Mutations in a minibinder designed against a FAS1-like dehydratase domain

The target is a bacterial FAS1-like dehydratase domain-containing protein.

Target sequence: MRNQVRARHSLDGGVGDSSERGIVRGGVVALISIDRKWIGQEFDVAEFKVSEKGILAFARACGETEPRFTDPSHPDFQAPPTFTSKYVSRRILPEAFPDLGARGFDAGKTVEVLGPLRPNDTLTARSKIADIYEKTGRSGPMIFIVHRMEFFNQDGQPVSIVDWRLVRQPDPE

Starting binder sequence: MSKDEKLVMSALEAMEEMIKSDPSSLLLFFKFRLKRILKKSKNKKIRKKAKKVIKLIQKKEKEQFGKDFILVFNV

The predicted pose of the binder on its target:
């Protein structure tokens, strides 16, 4: 039983001789069973207020030069496309999410822009697990967890989707 | 400092400002750029500021996430 558990002989059913996809554990180590129940479940909601000062600071940090990102008097003044990538949720993972140990790394963020973001907008960010999958590396299994933040403005309009890829490398047993 | 170095320093100062003034901002997005600055820059002031920004990011990540913290700057 690798990591996710359960075992190779359980449960829900486990009994049976059956196995589900991705049963976890040994082997190559035991293949880790990805619990699909986590995918799609919202686990955090946070709110953020966008300020002119915050937009200007982010633009400077990015090295932006276009006036629509750097000059508040520009008629289309707005946040740079990747602005929402700076935000993090209060929880990175659901509270009861399995503890896969401390080994891992952040594999970066991807931003999909859906609409503009301007001073004084208020964002609601909703976090869910968008995907969980496993790859085998030279050092054993790597579990990829995609934390998706979906951002909506004060009018309920989508602003962006930010996917944060987290990689866990379970301790060998 | 050259014009390019002044722009880099300005960007680092903006990152520090955001970390200190916005509790919701962790700047994880800039980790790659910070690593590149440290790899390429020979300017002592730039390297010192970049290291400071990295430490501020790491401290904030640890404070906010505790045991869910993921160390991105391996060193």
């Amino acid at each position: 039983m690798r990591n996710q558990v359960r075992a190779r002989h359980s449960l829900d059913g486990g009994v049976g001789d059956s196995s589900e996809r991705g049963i976890v554990r040994g082997g190559v180590v035991a293949l880790i069973s990805i619990d699909r129940k986590w995918i799609g479940q919202e686990f955090d909601v946070a709110e953020f207020k966008v300020s002119e000062k915050g937009i200007l600071a982010f633009a400077r940090a990015c090295g932006e030069t276009e006036p629509r990102f750097t000059d508040p008097s520009h008629p289309d003044f707005q946040a740079p496309p990747t602005f929402t990538s700076k935000y993090v949720s209060r929880r990175i993972l659901p509270e009861a999410f399995p503890d896969l140990g401390a080994r891992g790394f952040d594999a970066g963020k991807t931003v999909e822009v859906l609409g503009p973001l301007r001073p004084n907008d208020t964002l609601t960010a909703r976090s869910k697990i968008a995907d969980i999958y496993e790859k085998t590396g030279r050092s054993g299994p790597m579990i990829f967890i995609v934390h998706r933040m979906e951002f909506f403005n004060q009018d309920g309009q989508p602003v962006s989707i930010v996917d944060w890829r987290l990689v866990r490398q379970p301790d060998p047993e | 400092m050259s014009k390019d170095e002044k722009l880099v320093m300005s960007a680092l100062e903006a990152m520090e400002e955001m970390i200190k003034s916005d509790p919701s901002s962790l700047l994880l997005f800039f980790k790659f750029r910070l690593k590149r600055i440290l790899k390429k820059s020979k300017n002592k002031k730039i390297r010192k500021k970049a290291k400071k920004v990295i430490k501020l990011i790491q401290k904030k990540e640890k404070e906010q996430f505790g045991k869910d913290f993921i160390l991105v700057f391996n060193v």

All structures and binding changes described here are computed predictions for each variant, not measurements.

With the binder mutation F30H, predicted binding goes down sharply. In helix 2 of the starting binder, F30 rests against target F58, A61 and C62. Histidine keeps F58 and A61 but loses C62, and the neighbouring binder F29 loses target T82. This largely nonpolar patch appears to suit a phenyl ring better than a smaller, polar one. The starting binder remains the parent sequence, the best design so far and the one to which new mutations are added.

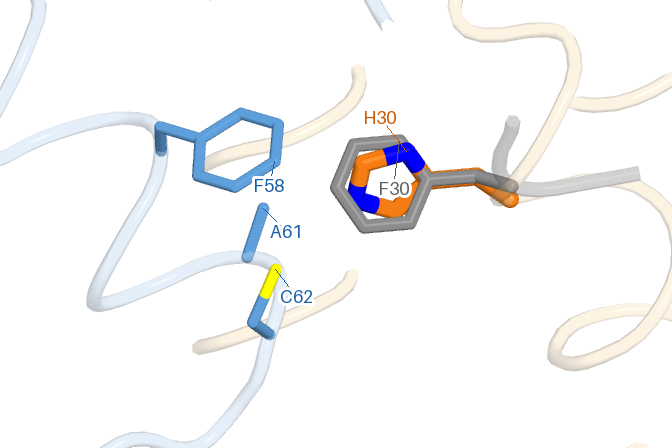
F30H beside target F58, A61 and C62, with the old side chain in gray, the new one in orange and target residues in blue. Each close-up shows one of several predicted models, with close polar atoms joined by dashes; some don't hold up in repeat predictions, and the text doesn't count them.

The S25V variant's modelled engagement with the target intensifies. In the loop after helix 1, binder S25 only grazes target K86, whereas valine settles against it, plausibly using the lysine's hydrocarbon stem. Binder S24 also gains a backbone hydrogen bond with target V88, although binder D22 loses its salt bridge to K86. This variant becomes the parent sequence.

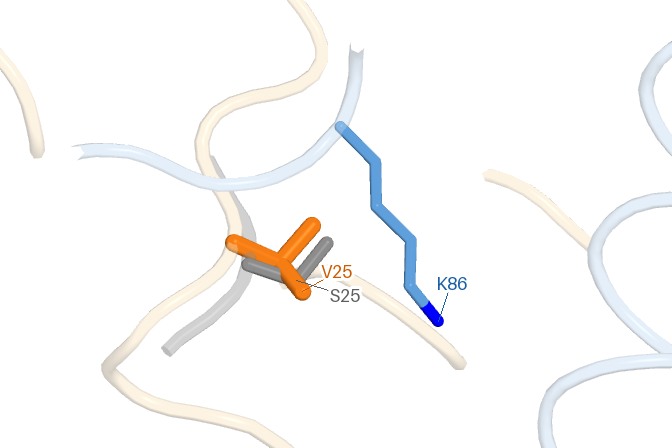
S25V beside target K86.

The variant combining E13R, E17P and K31R is predicted to associate far less readily than the parent sequence and is discarded. No reliable complex emerges, so only the old contacts offer clues. In binder helix 1, E13 brushes target R60 and E17 forms a salt bridge with it, while K31 in helix 2 pairs with target D106. Proline removes a charge and may distort the helix, and R13 may repel R60, but the effects cannot be separated.

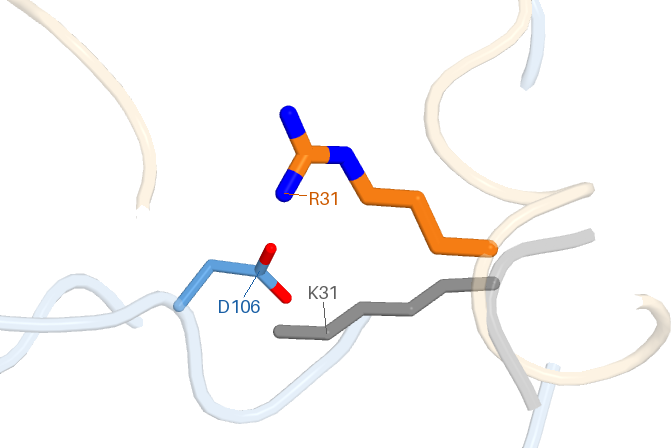
K31R beside target D106.

If L26D and F65N are made, the binder is expected to bind worse. In the binder loop, D26 keeps the backbone hydrogen bond to target K86 and trades packing on V88 for packing on K86 and a salt bridge to K109. In helix 3, N65 replaces none of the phenylalanine's contacts with target V88 and I92. The binder shifts, and its F69 leaves target L166. Lost nonpolar contact may outweigh the new salt bridges here and elsewhere, and the pair is dropped.

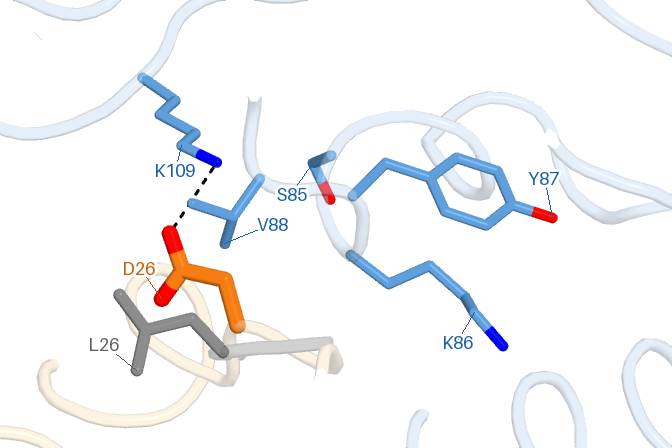
L26D among target K86, V88 and K109.

With L28F and F29R, predicted binding goes down. Both lie in binder helix 2. F28 keeps target K109 and reaches D106 and G108, but gives up the leucine's contact with W164. Binder R29 scarcely meets target S85, where F29 lay against both T82 and S85. Either the loss of the ring at 29 or the altered packing at 28 could be responsible, and the parent sequence stands.

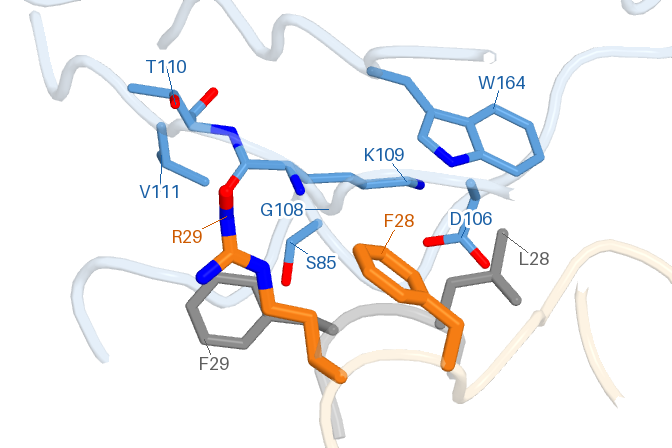
L28F and F29R near target S85, D106, G108, K109 and W164.

The computed engagement of the variant with L26Q and K31N remains about steady. Binder Q26 preserves the loop's contacts with target K86 and V88, touches W164 and hydrogen bonds to K109. Binder N31 forfeits the salt bridge to target D106. Gains and losses may cancel, or both may be minor. Neither mutation is kept.

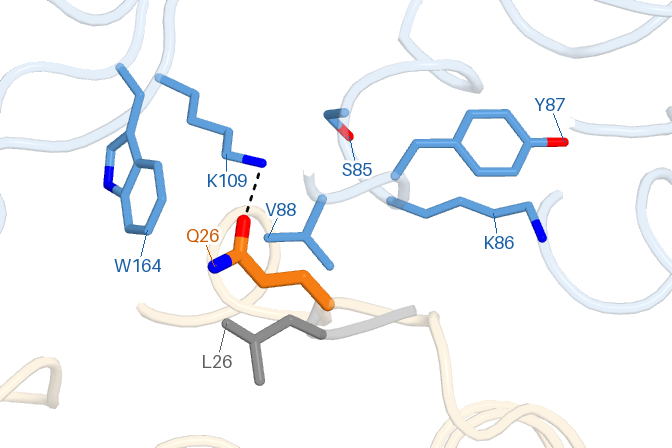
L26Q among target K86, V88, K109 and W164.

The variant carrying K31G, D68W and V72M is predicted to associate about as readily as the parent sequence. Glycine removes the salt bridge to target D106. In binder helix 3, W68 reaches target I92, L93 and R168 where aspartate had no stable partner, and binder M72 turns a marginal approach to D106 into packing. The added bulk brings no net benefit in this combination, so the parent sequence is unchanged.

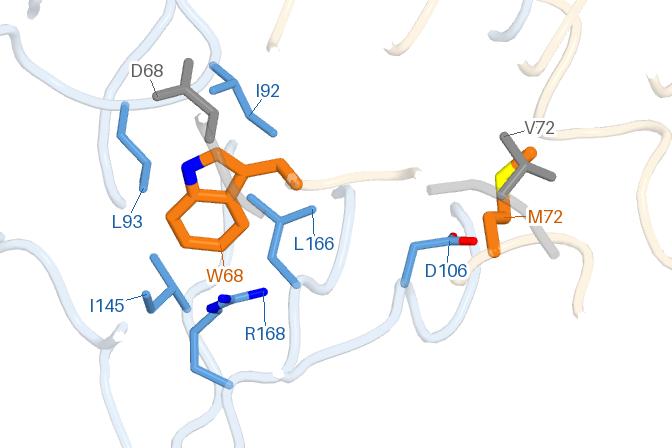
D68W and V72M near target I92, L93, D106 and R168.

If M18V and F65Q are made, the binder is expected to bind far worse, and its position on the target becomes uncertain. In the parent sequence, M18 of helix 1 lies against target A57 and F58, and F65 against target V88 and I92. Valine is shorter and less suited to a helix, and glutamine is polar, so separate nonpolar contacts may weaken together. Both mutations are discarded.

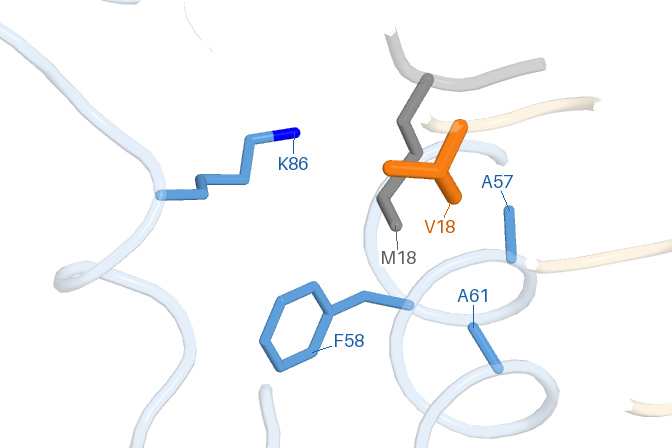
M18V near target A57, F58, A61 and K86.

With A14Y and F65M, predicted binding falls. In binder helix 1, Y14 touches the same target residues as alanine, A57, R60 and A61, but binder E17 loses its salt bridge to R60. Binder M65 meets target L166 instead of V88 and I92, and binder E61 comes close to the like-charged target D106. Crowding near R60 and removal of the ring at 65 are both plausible causes. The parent sequence is retained.

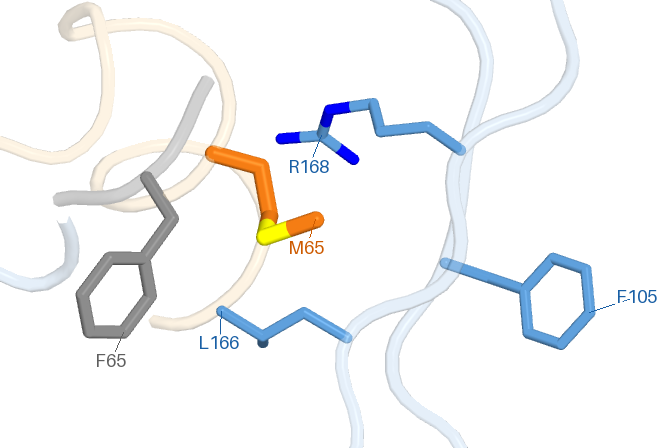
F65M near target F105, L166 and R168, with the old binder laid onto the new pose.

For the variant with M18F and F69W, modelled engagement fades markedly, and the binder cannot be placed reliably. In the parent sequence, M18 meets target A57 and F58, while F69 in helix 3 rests on target L166 and R168. Both replacements are bulkier and may overfill spaces that are already occupied, though no new contacts are available to confirm this. Neither is carried forward.

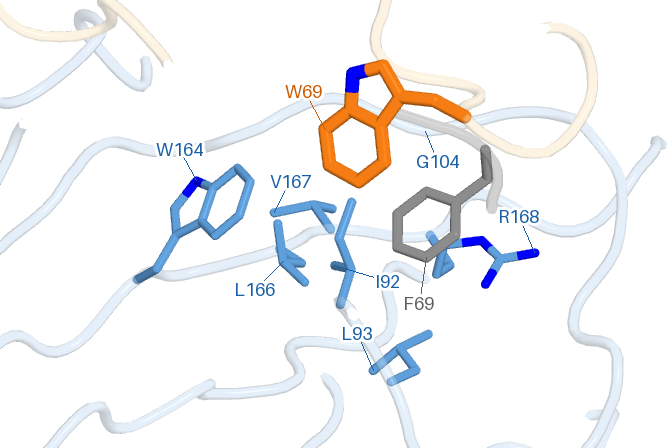
F69W near target I92, L93, W164, L166 and R168.

The variant with A11S, L26D and F29Y is predicted to associate more readily than the parent sequence. In binder helix 1, S11 stays against target A61 and adds a hydrogen bond to its backbone. Binder D26 forms a salt bridge to target K109 while keeping K86 and, this time, V88. Binder Y29 retains target T82 and S85 and extends to K109 and V111. Binder E13 gains a salt bridge to target R60, though binder S24 loses target F48 and its bond to V88. Adding polar groups while preserving these positions' packing may explain the gain, but no single mutation can be credited. All three enter the parent sequence.

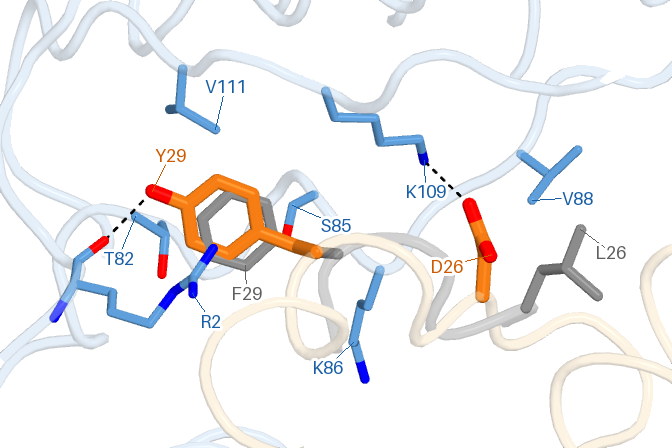
F29Y and L26D near target T82, S85, K86, V88, K109 and V111.

If M18V, F30Y and F32L are made, the binder is expected to bind far worse, with no dependable structure for the complex. Binder M18 and F30 both touch target F58 in the parent sequence, whereas binder F32 in helix 2 has no consistent target partner. Shortening residue 18 and adding a hydroxyl at 30 could disturb the same nonpolar patch, and F32L might affect the binder's own fold. The set is dropped.

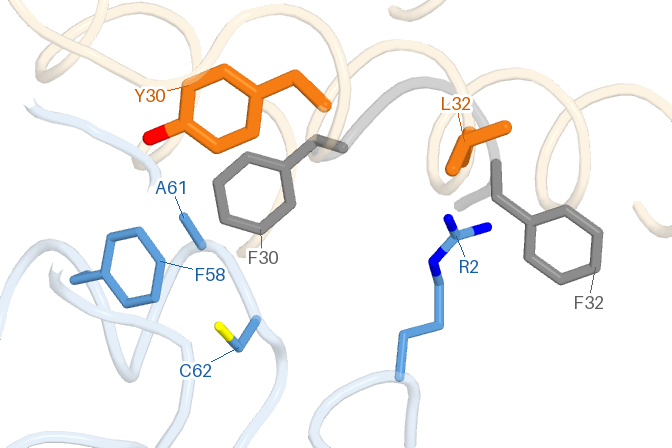
F30Y and F32L with target R2, F58, A61 and C62, the variant being laid onto the earlier design's pose.

With M15Y, predicted binding goes down steeply, and the binder's placement is again unresolved. In the parent sequence, M15 in helix 1 lies against target A61, which binder residues 11, 14 and 30 also contact. A rigid, bulky ring probably fits this crowded spot less well than a flexible methionine. Here the loss belongs to a single mutation, and M15 is kept.

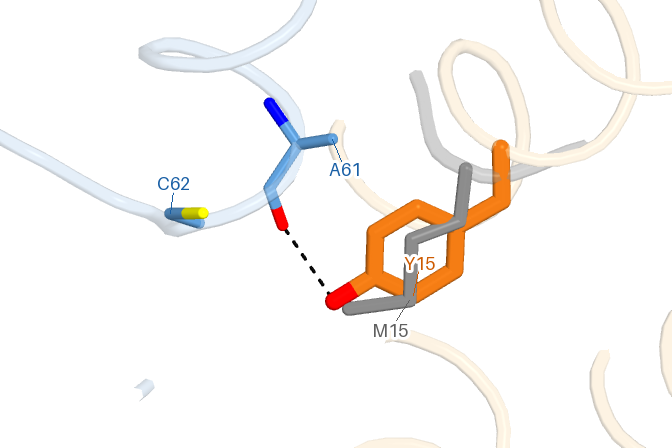
M15Y beside target A61 and C62.

The computed engagement of the variant with Q64L and D68G intensifies. In binder helix 3, Q64 only skims target V88, while leucine nestles against V88, I92 and W164, a hydrophobic cluster suited to an aliphatic side chain. Binder G68 gives up only a faint contact with target A102. The binder shifts: its S24 regains target F48 and the backbone bond with V88, and its E61 hydrogen bonds to the backbone of target D106. Binder E13 loses its salt bridge to target R60, and binder F65 leaves target I92. The leucine's packing is a plausible cause of the gain, although removing the aspartate may also contribute. This variant becomes the parent sequence.

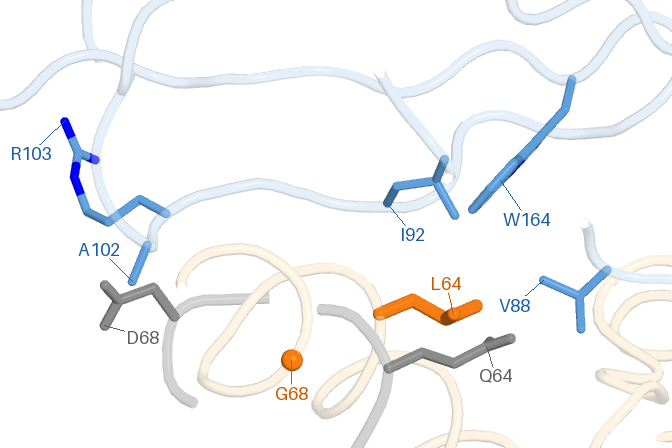
Q64L and D68G near target V88, I92, A102 and W164.

The variant combining L7F, S24T and F65N is predicted to associate far less readily than the parent sequence. In binder helix 1, F7 reaches target G63 and T65, where leucine had no lasting contact. In the binder loop, T24 keeps the backbone bond to target V88 but loses F48. Binder F65, which in this parent sequence lies against target G104, F105, D106, W164, L166 and R168, gives way to an asparagine that merely brushes target A102 and G104. The binder moves, its V25 and L28 parting from target K86 and W164, respectively. Loss of the ring's broad contact is the likeliest explanation, though it is not isolated. The mutations are discarded.

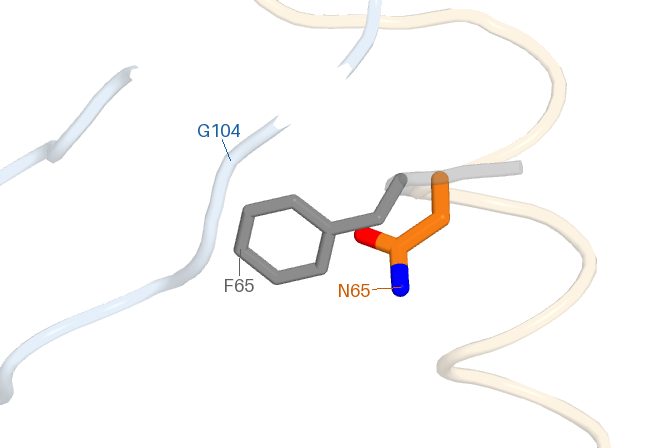
F65N beside target G104, with the old binder laid onto the new pose.

The best design overall carries A11S, S25V, L26D, F29Y, Q64L and D68G. It is predicted to bind far better than the starting binder, and its interface is modelled with confidence.

Final binder sequence: MSKDEKLVMSSLEAMEEMIKSDPSVDLLYFKFRLKRILKKSKNKKIRKKAKKVIKLIQKKEKELFGKGFILVFNV

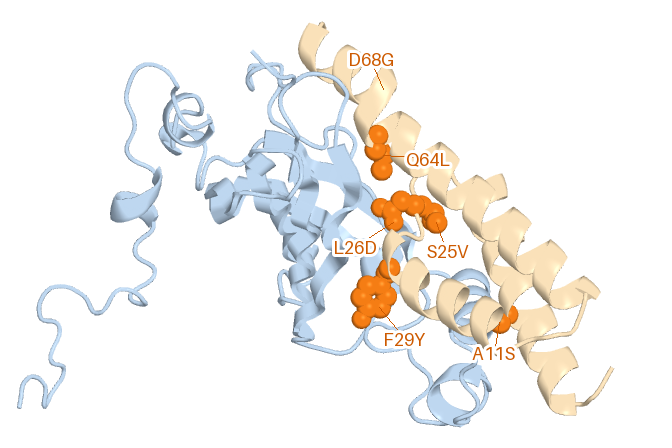
The final complex, with the target in pale blue, the binder in pale orange and side chains that differ from the start as orange spheres.

The predictions favor a close nonpolar fit around target A57, F58, A61 and C62, supplied by binder A14, M15, M18 and F30. Beside these, binder S10 and S11 provide small hydrogen-bonding side chains, and E17 provides an acid for target R60. In the binder loop, the favored arrangement has backbone bonds from S24 and D26 to target V88 and K86, valine at 25 against K86, and the acid at 26 paired with target K109, which the aromatic binder Y29 also reaches. Hydrophobic binder L28, L64, F65 and F69 cover the target surface around V88, I92, W164 and L166.

The predictions disfavor histidine at binder position 30 and tyrosine at 15, each tested alone. Every variant replacing binder M18 or F65 also fares worse, as do those with proline at 17 or arginine at 29, although these all include other mutations. The salt bridge from binder K31 appears less essential, since it can be lost with little net change when contacts are added elsewhere. Overall, the predictions favor adding polar contacts where the existing nonpolar packing is preserved, and avoiding extra bulk around target A61.